Side-chain preferences of a minibinder against a Pseudomonadaceae antitoxin domain

The target was an antitoxin Xre/MbcA/ParS-like toxin-binding domain-containing protein from Pseudomonadaceae, possibly a single domain of it. Its site was a largely helical surface with adjoining loops, addressed by two helices of a 71-residue minibinder.

Target sequence: MLAETLTDSGYLAYRTSLFSLLDVPVSASALEIHKQISECFPATRLMQLSEDGVAAAVERDLVIPLRTLKTRIERDLSLTIDESDRLFRIAHVHALADAVFGEPAKAKRWLSKSKERFGGLAPMHLLTTQHGANMVEDMLLRISLGLAF

Starting binder: SRLEKLREFVEMGPSPEEMRRNRFAFRQTIRRGRRYAGRYVKDEEEREEIQRLLDELKRRLREAEEEEEQQ

Predicted starting complex, target first:
């Protein structure tokens, strides 16, 4: 993953942020992360990210419709595996941005601001597909190396 | 479980320098953990243990920042 190309300190920041977002242990291997996604995240985790102002409404809606999310929470249910995979995609990009910019507020501003290179879309709107998330990851890596323009 | 994952996180033991360099990430872990425990953890003993672990993490971060000031 592109996060592994960060410095050791940057990688720790990424993993610490990912833990704060999804309870993914810092020590978790790639296989353990895959298993945790496959176990499905609690619906309350997505709601917390929305309530804490981390996930914008457009990002929350990428995972699951709000009406359905509320029903899942009322029934103490988890997201599905596909919903959990989309949640991980969003959290991963946010954690990477946190590590690259060093401050969550800067990361959030960058993810929410329209970019000409993305056809006028903000990076958070590209998270509808894994290909879009890969585009955002690539730009974050370039920024971390001082190569973005 | 969330409690076990938090306990492992607190026990990972990053150096004071690593904690200072990544202080925003550790602060967010503490803040989000406290909010989650207050909103979604119904068992009082589990909630109290989560708060205790987060208080310990906050103490370590504070000590790391104080060590830098003393050097």

The binder's first helix lay near target Phe19 and the loop from Asp23 to Ser27. Its second ran from target Leu12 and Pro104, past Thr16 and Ser20, to the stretch between Thr44 and Asp52. All structures, and all verdicts on whether binding improved, declined or held, were computed rather than measured. Each candidate carried one or more swaps in the binder and was compared with the reference, the best design up to that point.

1. K5N, in the first helix, ranked worse. Lys5 had rested against target Asp23 and Pro25; asparagine kept both contacts and added hydrogen bonds to Asp23. Losing a positive charge beside an acidic residue may have outweighed those bonds in this setting.

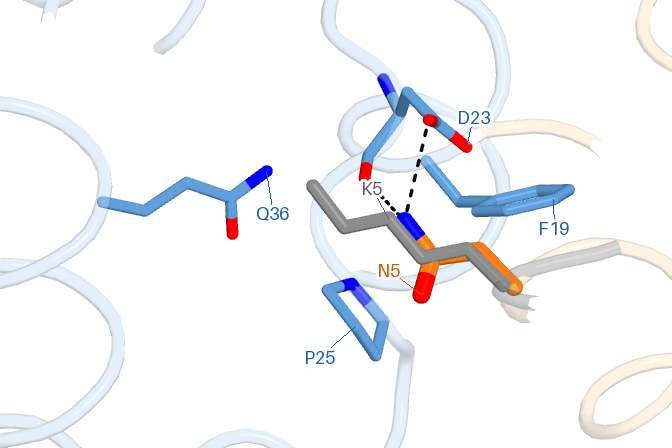
K5N beside target Asp23 and Pro25, with the old side chain gray, the new one orange and target residues blue. Throughout, dashed lines are the polar contacts of just the one model drawn; the text goes by what most predictions agree on, which may be fewer bonds.

2. F26Y, in the second helix, ranked far worse. Phe26 had touched target Thr16, but the tyrosine candidate could not be placed reliably on the target. The added hydroxyl may have lacked room or a polar partner.

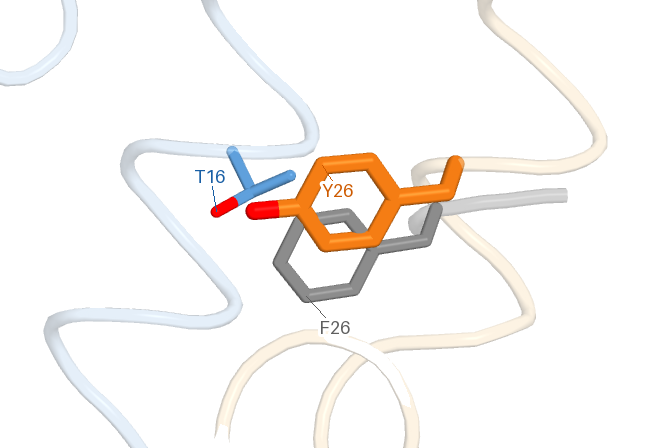
F26Y near target Thr16.

3. With A25L the design ranked better and became the reference. Ala25 had met only target Thr16, whereas leucine reached Ala13, Asp98 and Pro104. The larger nonpolar side chain probably filled space that alanine had left empty.

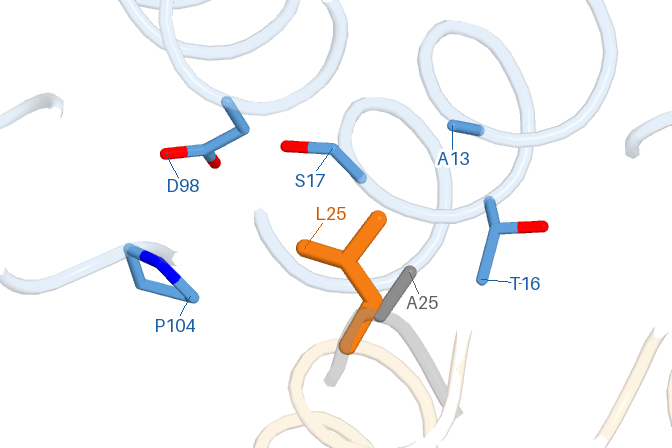
A25L among target Ala13, Thr16, Asp98 and Pro104.

4. L25Y ranked far worse. No dependable binding arrangement emerged to replace leucine's contacts with target Ala13, Asp98 and Pro104. A space that accepted a flexible aliphatic group was perhaps too tight for a rigid ring.

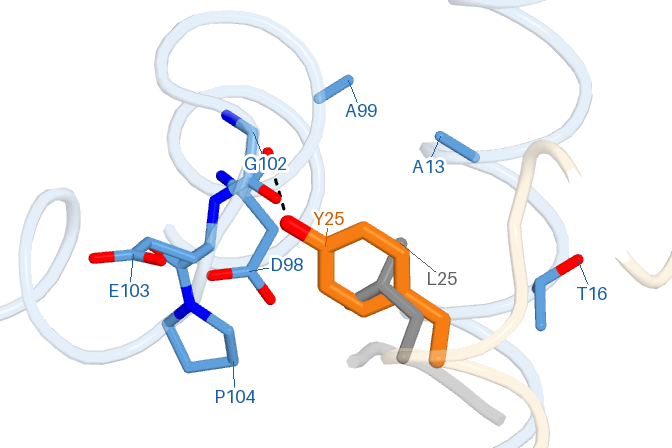
L25Y with target Ala13, Asp98 and Pro104.

5. The K5W candidate ranked far worse. Where lysine had lain along target Asp23 and Pro25, tryptophan left the binder's placement uncertain, suggesting that a bulky aromatic group suited this polar loop poorly.

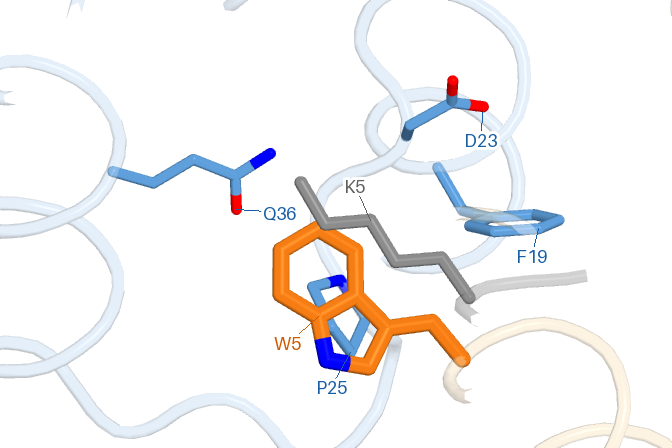
K5W near target Asp23 and Pro25.

6. Together, F9Y and T29W ranked far worse. Phe9 had nestled against target Thr16, Phe19 and Val26, and Thr29 against Phe19 and Ser20. The candidate yielded no trustworthy complex; crowding around Phe19 was plausible, but neither swap could be blamed individually.

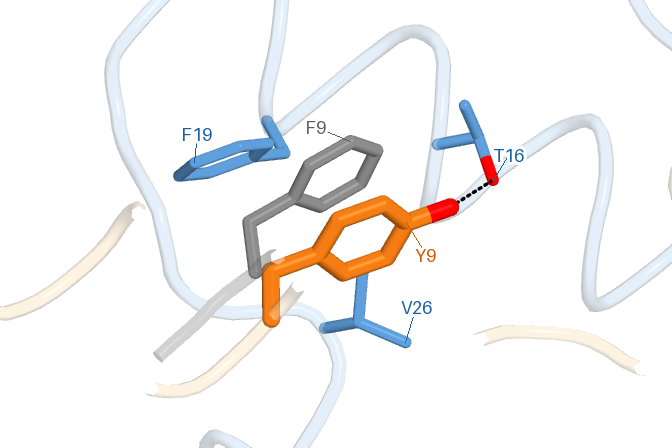
F9Y with target Thr16, Phe19 and Val26.

7. F24K ranked worse. Lysine kept phenylalanine's contact with target Glu103 and added a salt bridge to it, while binder Asn22 lost target Ala13 and binder Leu25 exchanged target Asp98 for Thr16 and Ser17. An exposed ion pair may have been poor compensation for the aromatic surface.

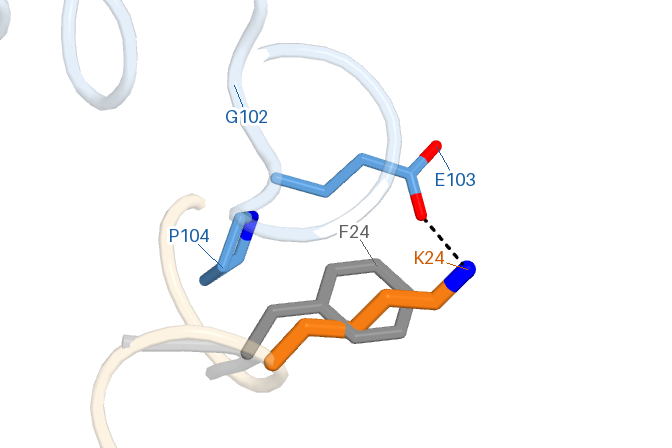
F24K beside target Gly102, Glu103 and Pro104.

8. Y40W, further along the second helix, ranked better and was carried forward. Tyrosine had touched target Thr44 and hydrogen-bonded to Glu51. Tryptophan gave up that bond but spread over Thr44, Met47 and Ile73, a largely hydrophobic patch that probably rewarded its broader ring.

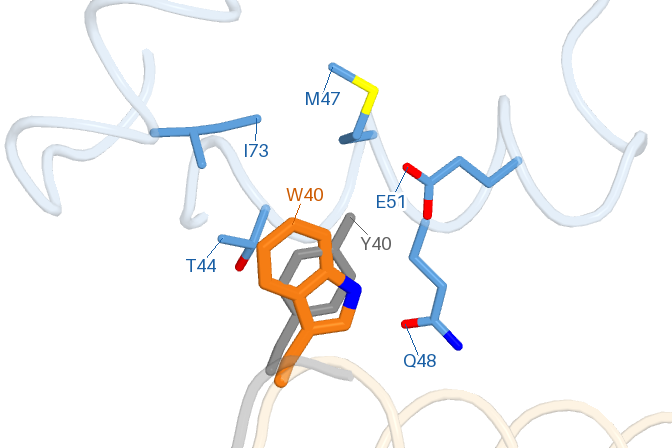
Y40W with target Thr44, Met47, Glu51 and Ile73.

9. Combining E18K with R39M produced a candidate that ranked far worse. Glu18 had lain against target Leu12, and Arg39 had formed a salt bridge with target Glu51, which methionine could not supply. With no credible complex to inspect, the two effects could not be separated.

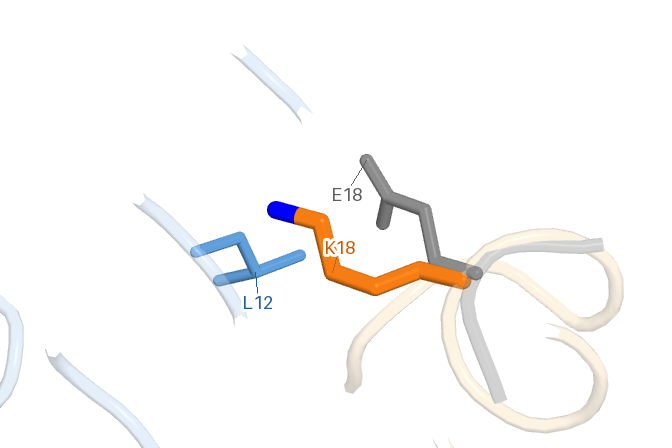
E18K near target Leu12, with the variant laid onto the earlier design's pose.

10. Y36V ranked worse. Valine still touched target Gln48, as tyrosine had, but binder Arg32 lost a backbone hydrogen bond with Gln48 and binder Trp40 lost target Ile73. The ring may have helped to seat this end of the helix.

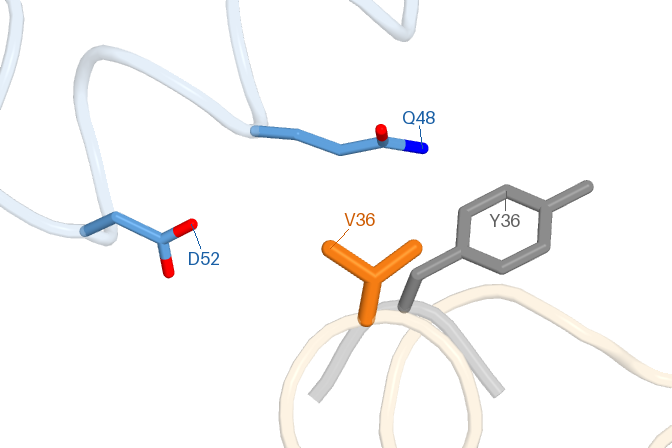
Y36V near target Gln48 and Asp52.

11. The pair M12G and L25I ranked better, giving a new reference. Glycine surrendered methionine's contact with target Val26, while isoleucine kept leucine's partners and added target Thr16 and Ser17. A closer fit of the branched side chain was a plausible cause, although neither swap was tested alone.

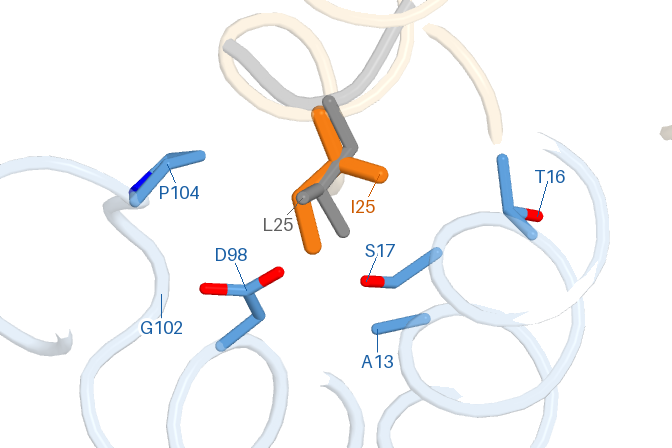
L25I among target Ala13, Thr16, Ser17, Asp98 and Pro104.

12. On its own, E18K ranked far worse. Lysine touched target Leu12 just as glutamate had; elsewhere, binder Asn22 gained hydrogen bonds to target Ser9 and binder Ile25 lost target Ala13. These shifts did not explain so large a drop, but the swap alone could have accounted for the result of candidate 9.

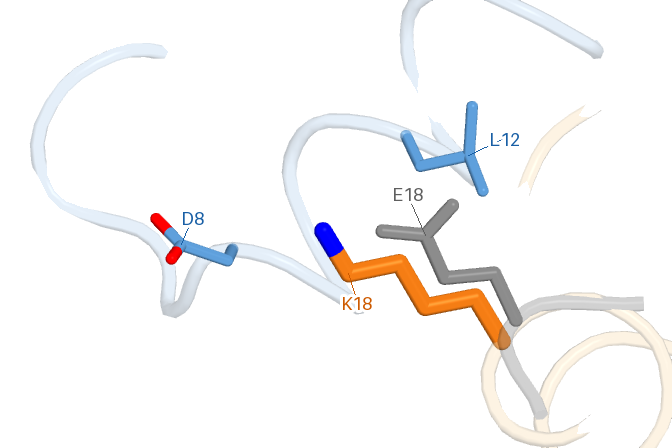
E18K with target Asp8 and Leu12.

13. L6V ranked better and was retained. Leucine had pressed against target Phe19, which valine only grazed. Meanwhile binder Glu8 and Tyr36 gained hydrogen bonds to target Ser27 and Thr44, respectively, and binder Arg2 lost several contacts. The smaller side chain may have let the helices settle differently.

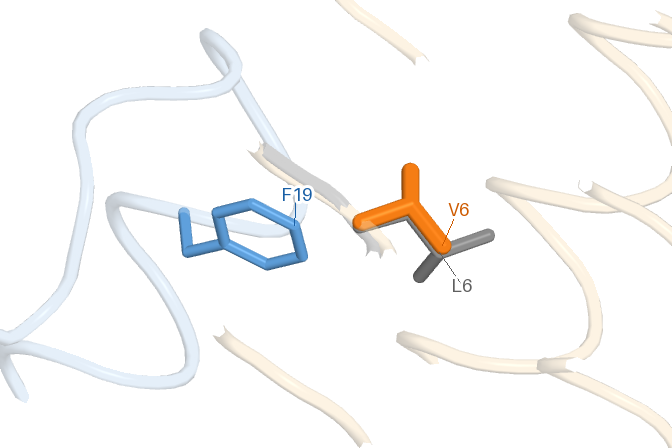
L6V beside target Phe19.

14. R35K left the ranking about the same, and Arg35 stayed. Both side chains formed a salt bridge with target Asp52, suggesting that either positive group could serve.

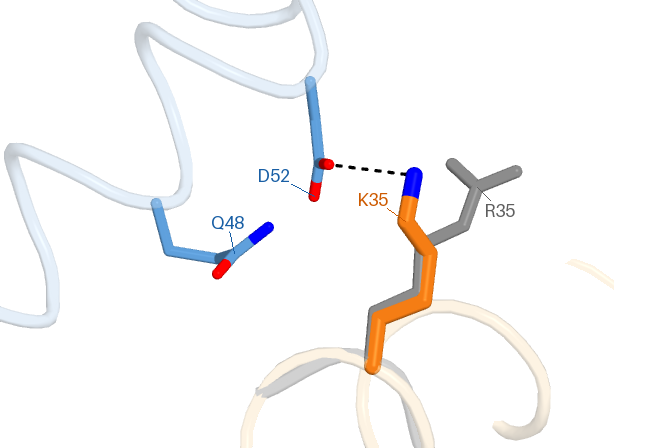
R35K near target Gln48 and Asp52.

15. R32T likewise ranked about level and was not adopted. Threonine preserved arginine's hydrogen bond to target Ser20 without its additional packing, so neither length nor charge appeared essential here.

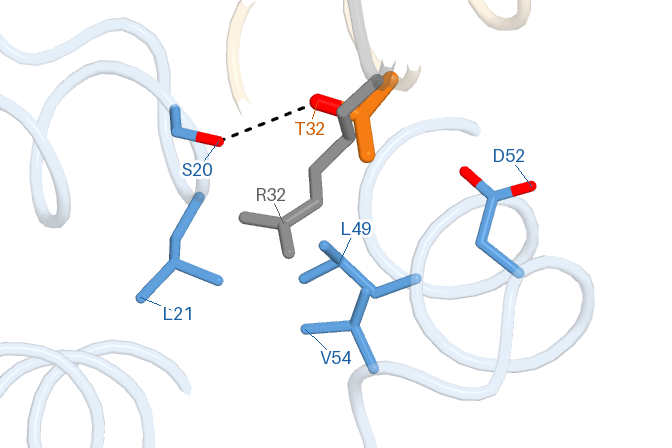
R32T with target Ser20, Leu21 and Val54.

16. Introduced together, R2F and K5N ranked better, and both entered the reference. Arg2 had formed a salt bridge with target Asp23 but sat close to the like charge of target Arg45; phenylalanine lay against both. Asn5 hydrogen-bonded to Asp23 and lost lysine's contact with target Pro25. Because K5N had ranked worse earlier, relief of repulsion at position 2 was an attractive explanation, though R2F was never isolated.

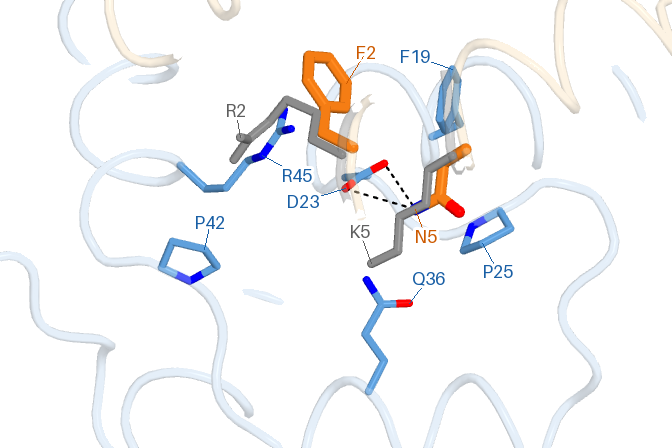
R2F and K5N with target Asp23, Pro25 and Arg45.

17. W40L ranked worse. Tryptophan had covered target Thr44, Met47, Gln48 and Ile73 and hydrogen-bonded to Gln48, whereas leucine only brushed Thr44 and Gln48. Hydrophobicity without sufficient reach was apparently not enough.

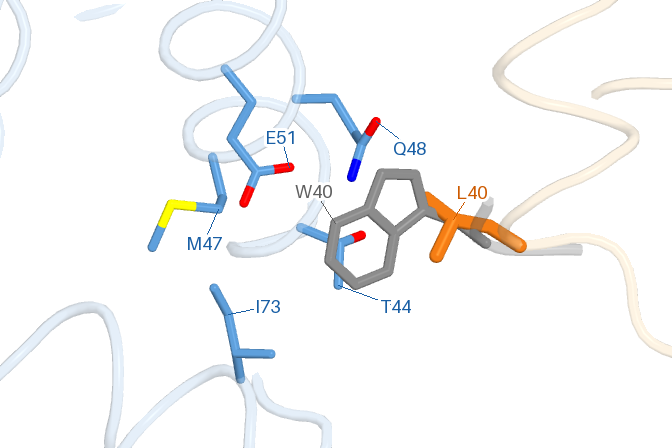
W40L with target Thr44, Met47, Gln48 and Ile73.

18. With N5M the design ranked worse. Methionine still touched target Asp23 but lacked asparagine's hydrogen bond, and binder Phe2 lost target Arg45. As with tryptophan at this position, a largely nonpolar side chain seemed a poor partner for the aspartate.

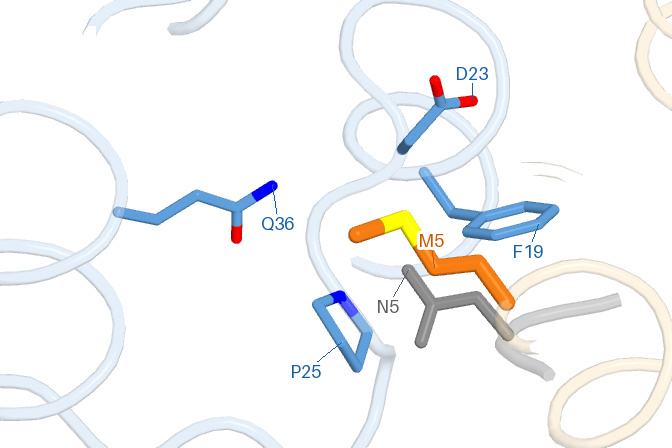
N5M near target Asp23 and Pro25.

19. E18M with R32M ranked about the same and was not kept. Met18 retained glutamate's contact with target Leu12 and added Ser9; Met32 traded the hydrogen bond to target Ser20 for contacts with Leu21 and Val54. Unless the swaps offset one another, neither position required its original charge.

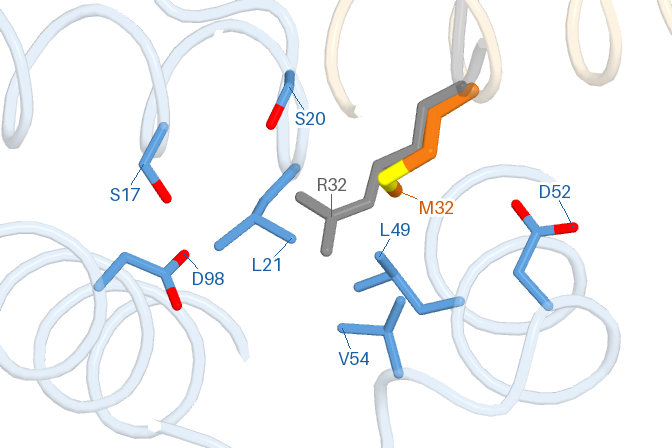
R32M among target Ser20, Leu21 and Val54.

The best design overall was candidate 16, which carried R2F, K5N, L6V, M12G, A25I and Y40W. It ranked far better than the starting binder, and its interface was predicted with confidence.

Final binder: SFLENVREFVEGGPSPEEMRRNRFIFRQTIRRGRRYAGRWVKDEEEREEIQRLLDELKRRLREAEEEEEQQ

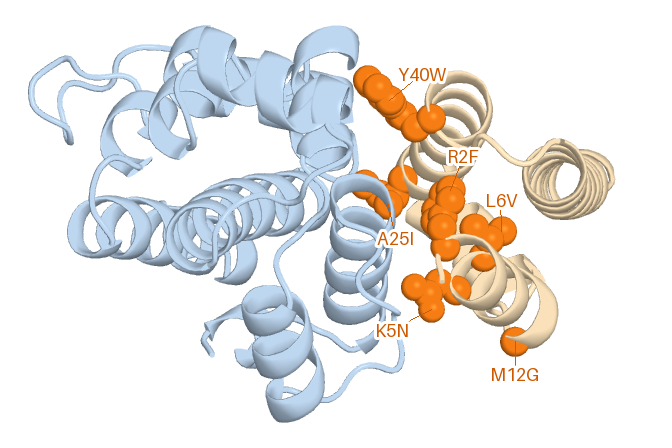
The final complex, with the target pale blue, the binder pale orange and side chains differing from the start as orange spheres.

The predictions favored a binder anchored by well-fitted hydrophobic groups. Binder position 25 wanted a medium aliphatic side chain, leucine or isoleucine, between target Ala13 and Pro104, and position 40 wanted tryptophan reaching target Met47 and Ile73. Binder Phe9, Phe26 and Thr29 covered the central surface around target Thr16 and Phe19, flanked by aromatic residues at positions 24 and 36, while valine was preferred to leucine at position 6.

At the polar margins, the predictions favored binder Phe2 and Asn5 as a pair beside target Asp23 and Arg45, and accepted arginine or lysine at position 35 opposite target Asp52. Binder Arg39 paired with target Glu51, though its value was not isolated, and position 32 appeared permissive. They argued against tyrosine at binder positions 25 and 26, the combination of Tyr9 and Trp29, lysine at 18 or 24, tryptophan or methionine at 5, and small aliphatic replacements at 36 or 40. An added hydrogen bond or salt bridge did not by itself ensure stronger predicted binding.